Design review: a minibinder against a nuclear transport factor 2 family protein

A glutamate, accompanied by two tyrosines, stood out in an otherwise largely hydrophobic pocket of the target, a nuclear transport factor 2 family protein from Alphaproteobacteria. The structures and binding outcomes described here were computed, not measured.

Target sequence: MAFEGSDGDRLAIRERIEAYSDAVFRRDADAWIGNWAEGSTWSLPGIEVSGRDNIKAAWQAAMASFPLAALFVQVGSIAVEGDAAAARTYTQEVLTDPNGAVRRIVGAYDDELVKQDGRWLFRRREYRILHDTAEG

Starting binder, 90 residues: DDDRRESREERFIERLRRIFRKLRRYHPEVRRILDQFERNLNDRRDHHHHKEIVQFVIKLIAALEKQGGDDENEKAIELLYEFLREVFVI

This is the structural model for those sequences.
């Protein structure tokens, strides 16, 4: 089974992952950064951003550069051990630029989460690109 | 592939250095930010400067947008957003 942990923990982690995606569609920076723990790291191909203030600023700049940003997610696995968890989430992204060009990406997040004050939060998200139309 | 990523990053850094040279001469407040970035790139003992380049780019965009309005400034901002679009996913 790809899913280990209590029903409550696994549901809360799934909802954390979905809340992240929902905040992208709503372009809601406060909701989006609310998914991240203090002292967290966002790791993308070739880039790493650490700390919630830096992560929020990077995300806001990236979102400003994409007139359309869509992020669909499908959880592939969740493994809970105490107040720590790992998850793997597959993504489908649609990003446009100001000229109307469309970039479609299939990717995966490998996640580390921590439970703090009853909430599961991302400590680290590491993104891998599986397919990117911009690399054609 | 790490080799293709490193080559792409080197090309991006060179583009940014060309932008930085122009901005350095024109916008004194931005010049201090650029001087810090160039020192980090030239420090031969610090081979991890590429991981911080995005944070630097974001600070530079904010400083340029605050200063506002000449054509050279706007061109620099657009090139910085092009860089972000090439490196970011969500």
């Amino acid at each position: 089974m790809a899913f280990e942990g209590s029903d409550g923990d696994r549901l809360a982690i799934r909802e954390r992952i979905e809340a992240y995606s929902d905040a992208v569609f709503r372009r809601d920076a406060d909701a989006w950064i609310g998914n991240w723990a203090e002292g967290s790291t966002w790791s993308l191909p070739g880039i790493e951003v650490s700390g919630r203030d830096n992560i929020k600023a990077a995300w806001q700049a990236a979102m400003a550069s994409f007139p359309l940003a869509a992020l669909f997610v499908q959880v592939g696995s969740i493994a809970v051990e105490g107040d720590a968890a790992a998850a793997r989430t597959y993504t489908q992204e649609v990003l446009t630029d100001p000229n109307g060009a469309v970039r479609r990406i299939v990717g995966a997040y490998d996640d580390e989460l921590v439970k703090q004050d009853g909430r599961w939060l991302f400590r680290r998200r590491e993104y891998r690109i599986l397919h990117d139309t911009a690399e054609g | 592939d790490d080799d293709r990523r490193e080559s792409r990053e080197e090309r991006f850094i060179e583009r940014l250095r060309r932008i930085f040279r122009k901005l350095r001469r024109y916008h004194p407040e931005v010049r201090r930010i650029l001087d810090q970035f160039e020192r980090n790139l030239n420090d031969r003992r610090d081979h991890h400067h590429h991981k911080e380049i995005v944070q630097f780019v974001i600070k530079l965009i904010a400083a340029l947008e605050k200063q506002g309005g000449d054509d050279e400034n706007e061109k620099a901002i657009e090139l910085l957003y092009e860089f972000l679009r090439e490196v970011f996913v969500i």

Those three target residues, Glu93, Tyr20 and Tyr109, hydrogen-bonded to the backbone of the binder's last residue, while binder helices 3 and 4 lay against the neighboring surface. Each step made substitutions in the incumbent, the best design so far.

Step 1. F88N replaced a phenylalanine in the binder's tail that rested on target Trp42, Leu44, Ala58 and Ala62. The predicted interface was far worse than the incumbent's. No reliable pose emerged, probably because a small polar amide could not cover this hydrophobic patch.

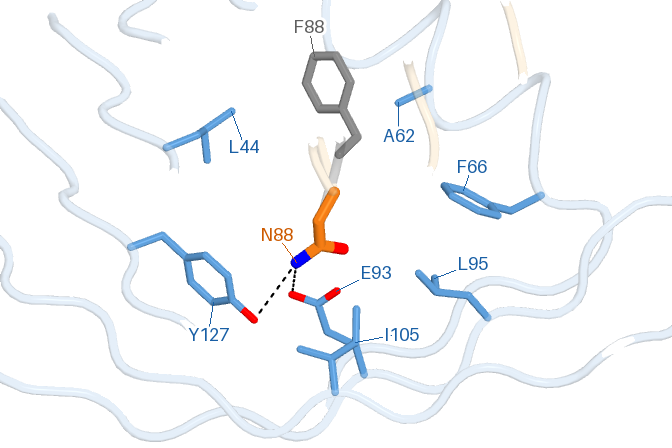
F88N near target Leu44, Ala62 and Phe66, with the old side chain gray, the new one orange and target residues blue. Only one of the repeated predictions is pictured each time, with dashes for its possible hydrogen bonds; the text counts only contacts that most of the models share.

Step 2. R85K changed a helix 4 arginine lying against target Ser65, Phe66, Asp97 and Pro98. The result was a worse predicted binder, with no dependable pose. Lysine kept the charge, suggesting that arginine's reach or flat guanidinium group mattered.

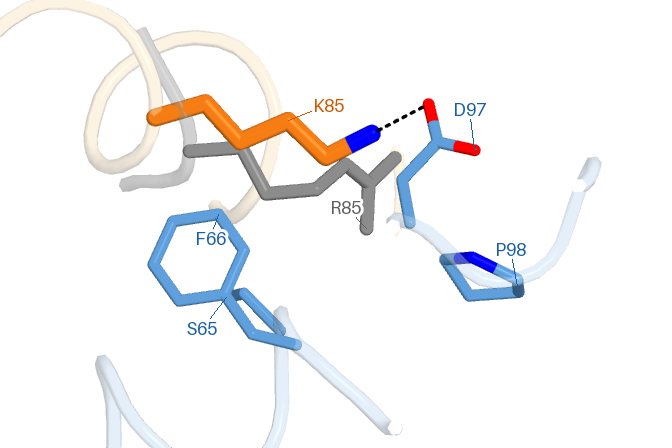
R85K beside target Ser65, Phe66, Asp97 and Pro98.

Step 3. V54A shortened a helix 3 contact with target Ile47, and I90D replaced the terminal isoleucine, which touched target Val24, Met63 and Phe66. The variant was modelled as a weaker hit and could not be placed with confidence. Lost packing or a carboxylate near target Glu93 could have been responsible.

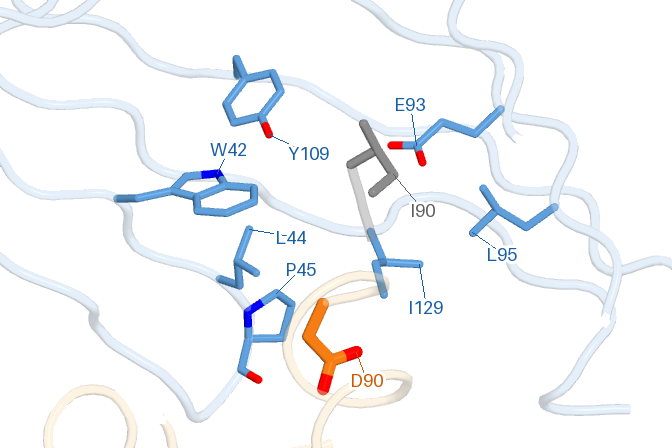
I90D, overlaid on the earlier design's pose, near target Trp42, Glu93 and Tyr109.

Step 4. K51R lengthened a helix 3 residue that only grazed target Ile47 and Glu48. Predicted binding was about flat, so the starting design remained the incumbent. Arginine formed a salt bridge with Glu48, but solvent may have left that pairing little net value.

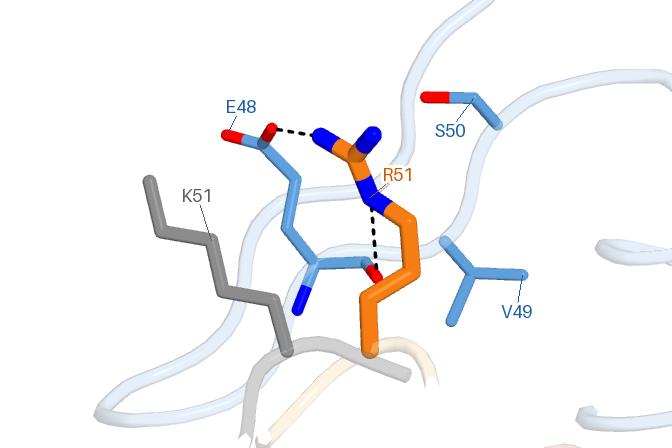
K51R beside target Glu48, Val49 and Ser50.

Step 5. I90F put a ring in place of the isoleucine touching target Val24, Met63 and Phe66. Predicted affinity climbed, and this became the incumbent. Phe90 kept the backbone hydrogen bonds and the Met63 and Phe66 contacts, and gave up Val24 for target Trp42, Trp59, Ala62, Ala69 and Leu95. It probably filled the pocket more completely.

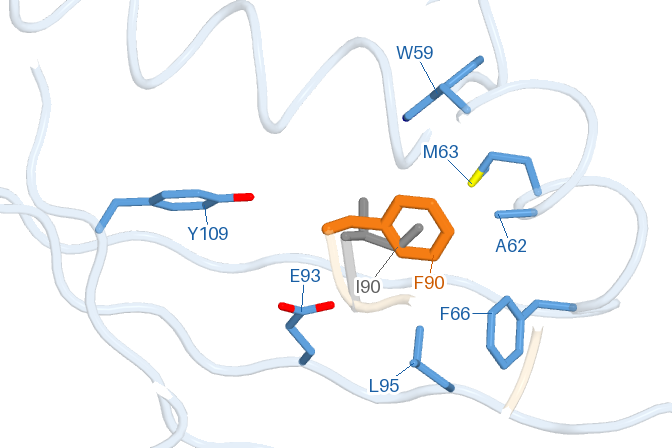
I90F among target Trp59, Met63, Phe66 and Leu95.

Step 6. L84F and R85Y altered helix 4, where leucine touched target Ala61 and arginine spanned Ser65, Phe66, Asp97 and Pro98. Per the model, the pair probably impaired recognition. Phe84 added target Ala62, but Tyr85 lost Asp97, Pro98 and a hydrogen bond to the Ser65 backbone, losses that may have outweighed the extra packing.

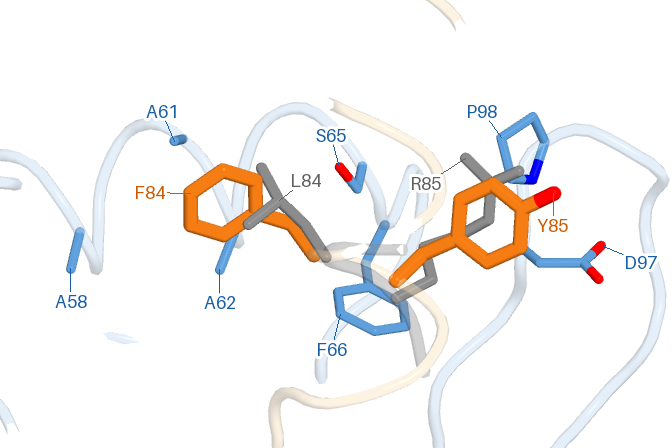
L84F and R85Y near target Ala61, Ser65, Phe66 and Asp97.

Step 7. I58V trimmed a helix 3 residue facing target Ala57, Ala58 and Ala61, while F88M replaced the ring on target Trp42, Leu44, Ile47, Ala58 and Ala62. The computed interface was better, and both were carried forward. Val58 kept all three alanines, and Met88 kept Trp42, Leu44 and Ala62. Binder Lys51 and Gln55 gained hydrogen bonds to the target backbone at Glu48 and Ser50. Slimmer side chains may have let helix 3 settle, though neither substitution was tested alone.

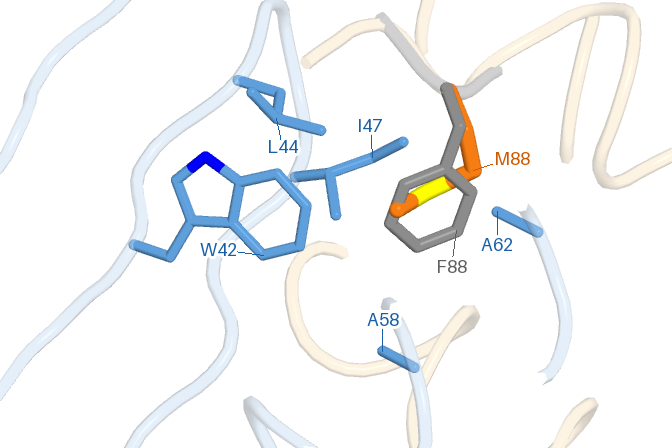
F88M against target Trp42, Leu44 and Ala62.

Step 8. E52F changed a glutamate that scarcely reached target Glu48, and L84Q changed the leucine on target Ala61. This gave a worse predicted binder. Phe52 found no lasting contact, Gln84 still touched Ala61, and the helix 3 hydrogen bonds from step 7 disappeared. Their loss, or a polar group against alanine, may have been the cost.

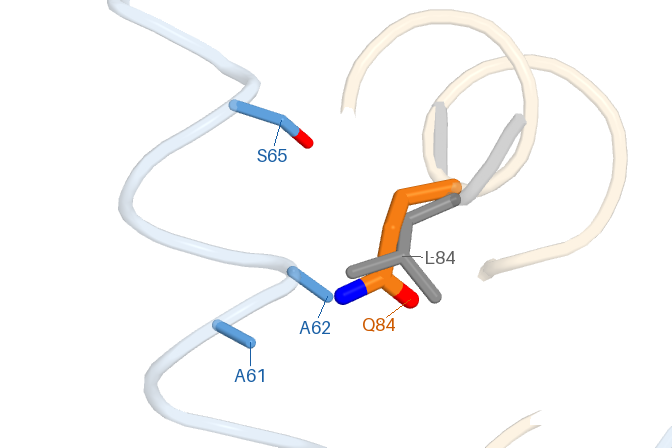
L84Q beside target Ala61, Ala62 and Ser65.

Step 9. V54W and V89F enlarged valines touching target Ile47 and Tyr127, respectively. The model returned a weaker hit than the incumbent. Both rings reached further, Trp54 to target Val49, Asn54 and Ala58, and Phe89 to Pro45, Arg103, Ile105 and Ile129. Yet the same helix 3 hydrogen bonds were lost, perhaps because tryptophan wedged that helix away.

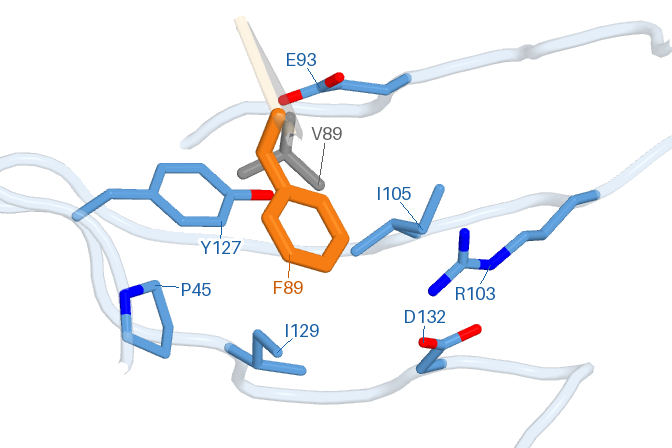
V89F near target Arg103, Ile105, Tyr127 and Ile129.

Step 10. R5H and F12V changed helix 1 residues that brushed target Pro45 and, respectively, Gly46 and Ile47. Predicted binding stayed roughly level, and neither was kept. The replacements made no persistent target contacts, consistent with a peripheral role.

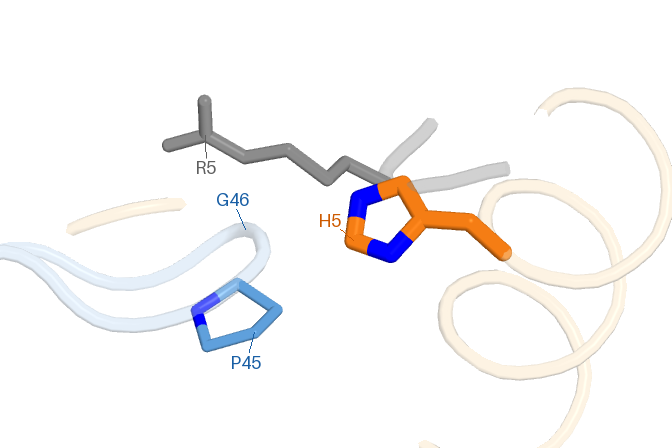
R5H near target Pro45 and Gly46, with the old binder overlaid on the new pose.

Step 11. V58H replaced the valine on target Ala57, Ala58 and Ala61, and M88L replaced the methionine on target Trp42, Leu44 and Ala62. Predicted affinity fell sharply, and no credible pose remained. A polar ring may have crowded the alanines, or branched leucine may have fitted poorly where methionine and phenylalanine had lain.

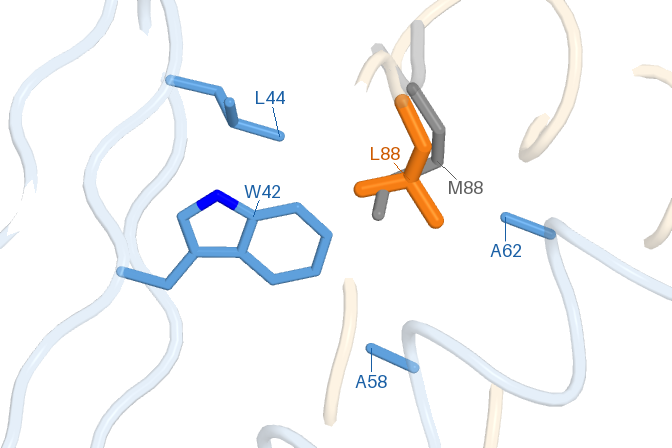
M88L beside target Trp42, Leu44, Ala58 and Ala62.

Step 12. E52N changed the glutamate at the fringe of target Glu48, and F90N removed the ring nestled among target Trp59, Met63, Phe66 and Leu95. In the model, recognition was probably left intact, and the incumbent stayed. Asn52 had no stable contact. Asn90 retained the backbone hydrogen bonds, touched target Val24 and Leu71, and hydrogen-bonded to Trp59 and Glu93. These polar bonds plausibly offset the lost packing.

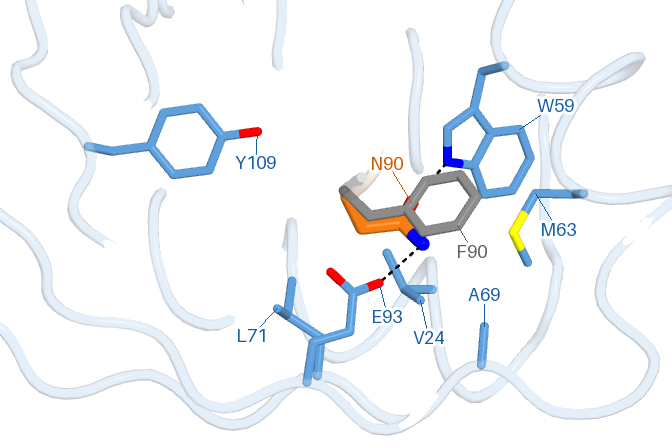
F90N among target Val24, Trp59, Leu71 and Glu93.

Step 13. K51R returned, with the lysine now touching target Ile47 and bonded backbone to backbone with Glu48. The predicted interface about equalled the incumbent's, so lysine stayed. Arginine kept that bond and added a Glu48 salt bridge, but also approached the like-charged target Arg124. As in step 4, the salt bridge brought no evident benefit.

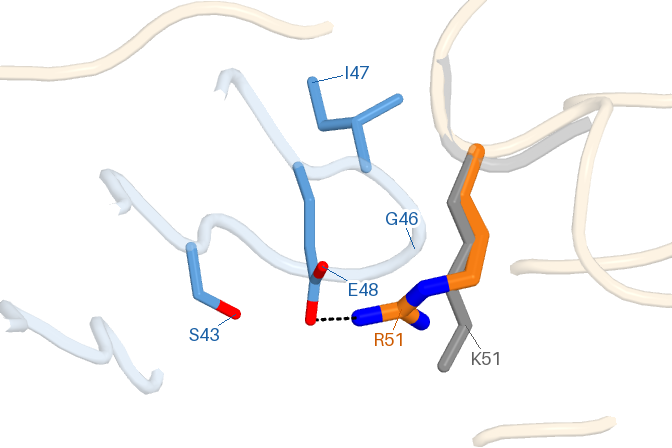
K51R near target Gly46, Ile47 and Glu48.

Step 14. Q55D replaced a glutamine that touched target Val49 and Asn54 and bonded to the Ser50 backbone, while R85W replaced the arginine on target Ser65, Phe66, Asp97 and Pro98. The outcome was a far worse predicted binder. Asp55 only skimmed Asn54, and Trp85 exchanged Ser65 and Pro98 for target Thr96, Ala101 and Arg103. Disturbing both contact patches probably contributed.

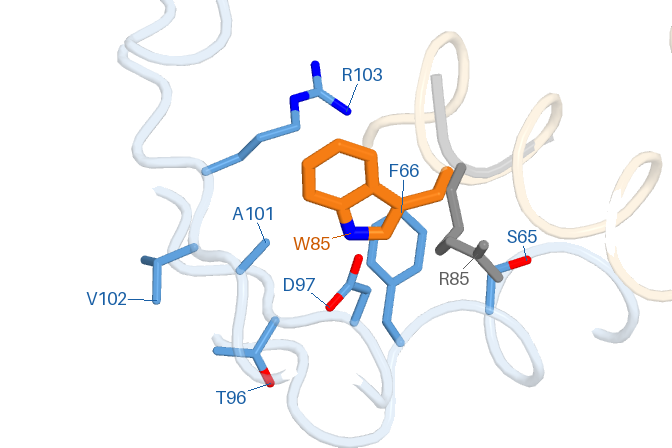
R85W near target Phe66, Asp97, Ala101 and Arg103.

Step 15. R8Y removed a helix 1 salt bridge with target Glu135, and R85L replaced the arginine beside target Phe66 and Asp97. The variant was a much weaker hit in the model, without a trustworthy pose. Leucine lacked arginine's reach and polar tip, though the lost salt bridge may also have counted.

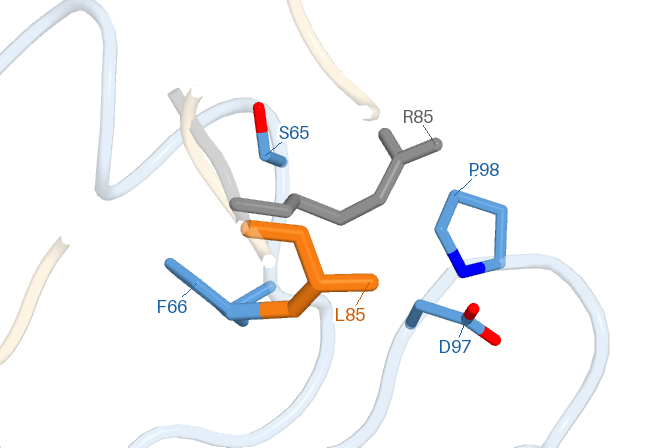
R85L beside target Ser65, Phe66, Asp97 and Pro98.

Step 16. E9L changed a helix 1 glutamate touching target Gly46, and V89F again enlarged the valine on target Tyr127. Predicted binding went up, and both were kept. Leu9 made no sustained contact, whereas Phe89 added target Ile105 and Ile129. Binder Arg5 also gained a salt bridge with target Glu135. The ring's hydrophobic packing was a plausible cause, which would implicate V54W in step 9, but V89F was never isolated.

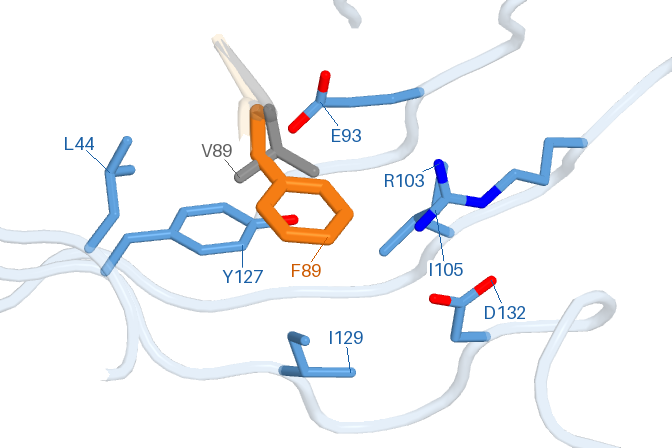
V89F near target Ile105, Tyr127 and Ile129.

The step 16 design was the best overall, carrying E9L, I58V, F88M, V89F and I90F. Its interface was confidently modelled, and its predicted binding was far better than that of the starting design.

Final sequence: DDDRRESRLERFIERLRRIFRKLRRYHPEVRRILDQFERNLNDRRDHHHHKEIVQFVVKLIAALEKQGGDDENEKAIELLYEFLREVMFF

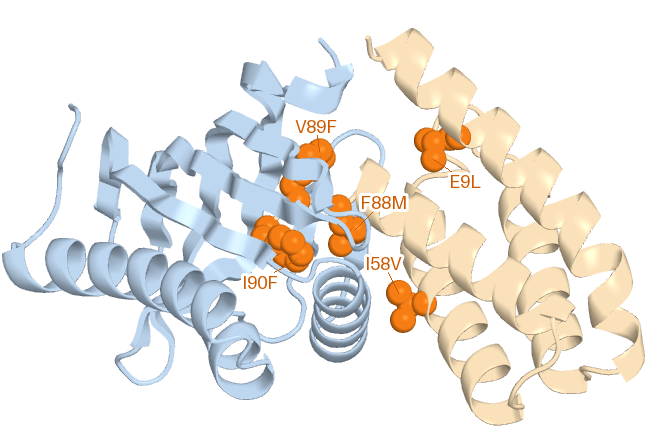
The final complex, with the target pale blue, the binder pale orange and the substituted side chains as orange spheres.

The predictions favored a hydrophobic binder tail, anchored by backbone hydrogen bonds from position 90 to target Tyr20, Glu93 and Tyr109. Phenylalanine at 90 improved on isoleucine, and a variant with hydrogen-bonding asparagine did about as well. Methionine or phenylalanine suited position 88, against target Trp42 and Leu44, and the best design placed an aromatic ring at 89, against target Ile105, Tyr127 and Ile129.

On the binder's helices, the predictions favored arginine at 85, where every variant with a replacement did worse, even lysine alone. They also favored compact hydrophobic residues at 54 and 58, leucine at 84, and glutamine at 55 within reach of the target strand. Arginine at 51 added nothing evident. Asparagine at 88 was the clearest substitution to avoid. Aspartate at 55 or 90, alanine or tryptophan at 54, histidine at 58 and leucine at 88 were suspect, though each was tested only alongside another change.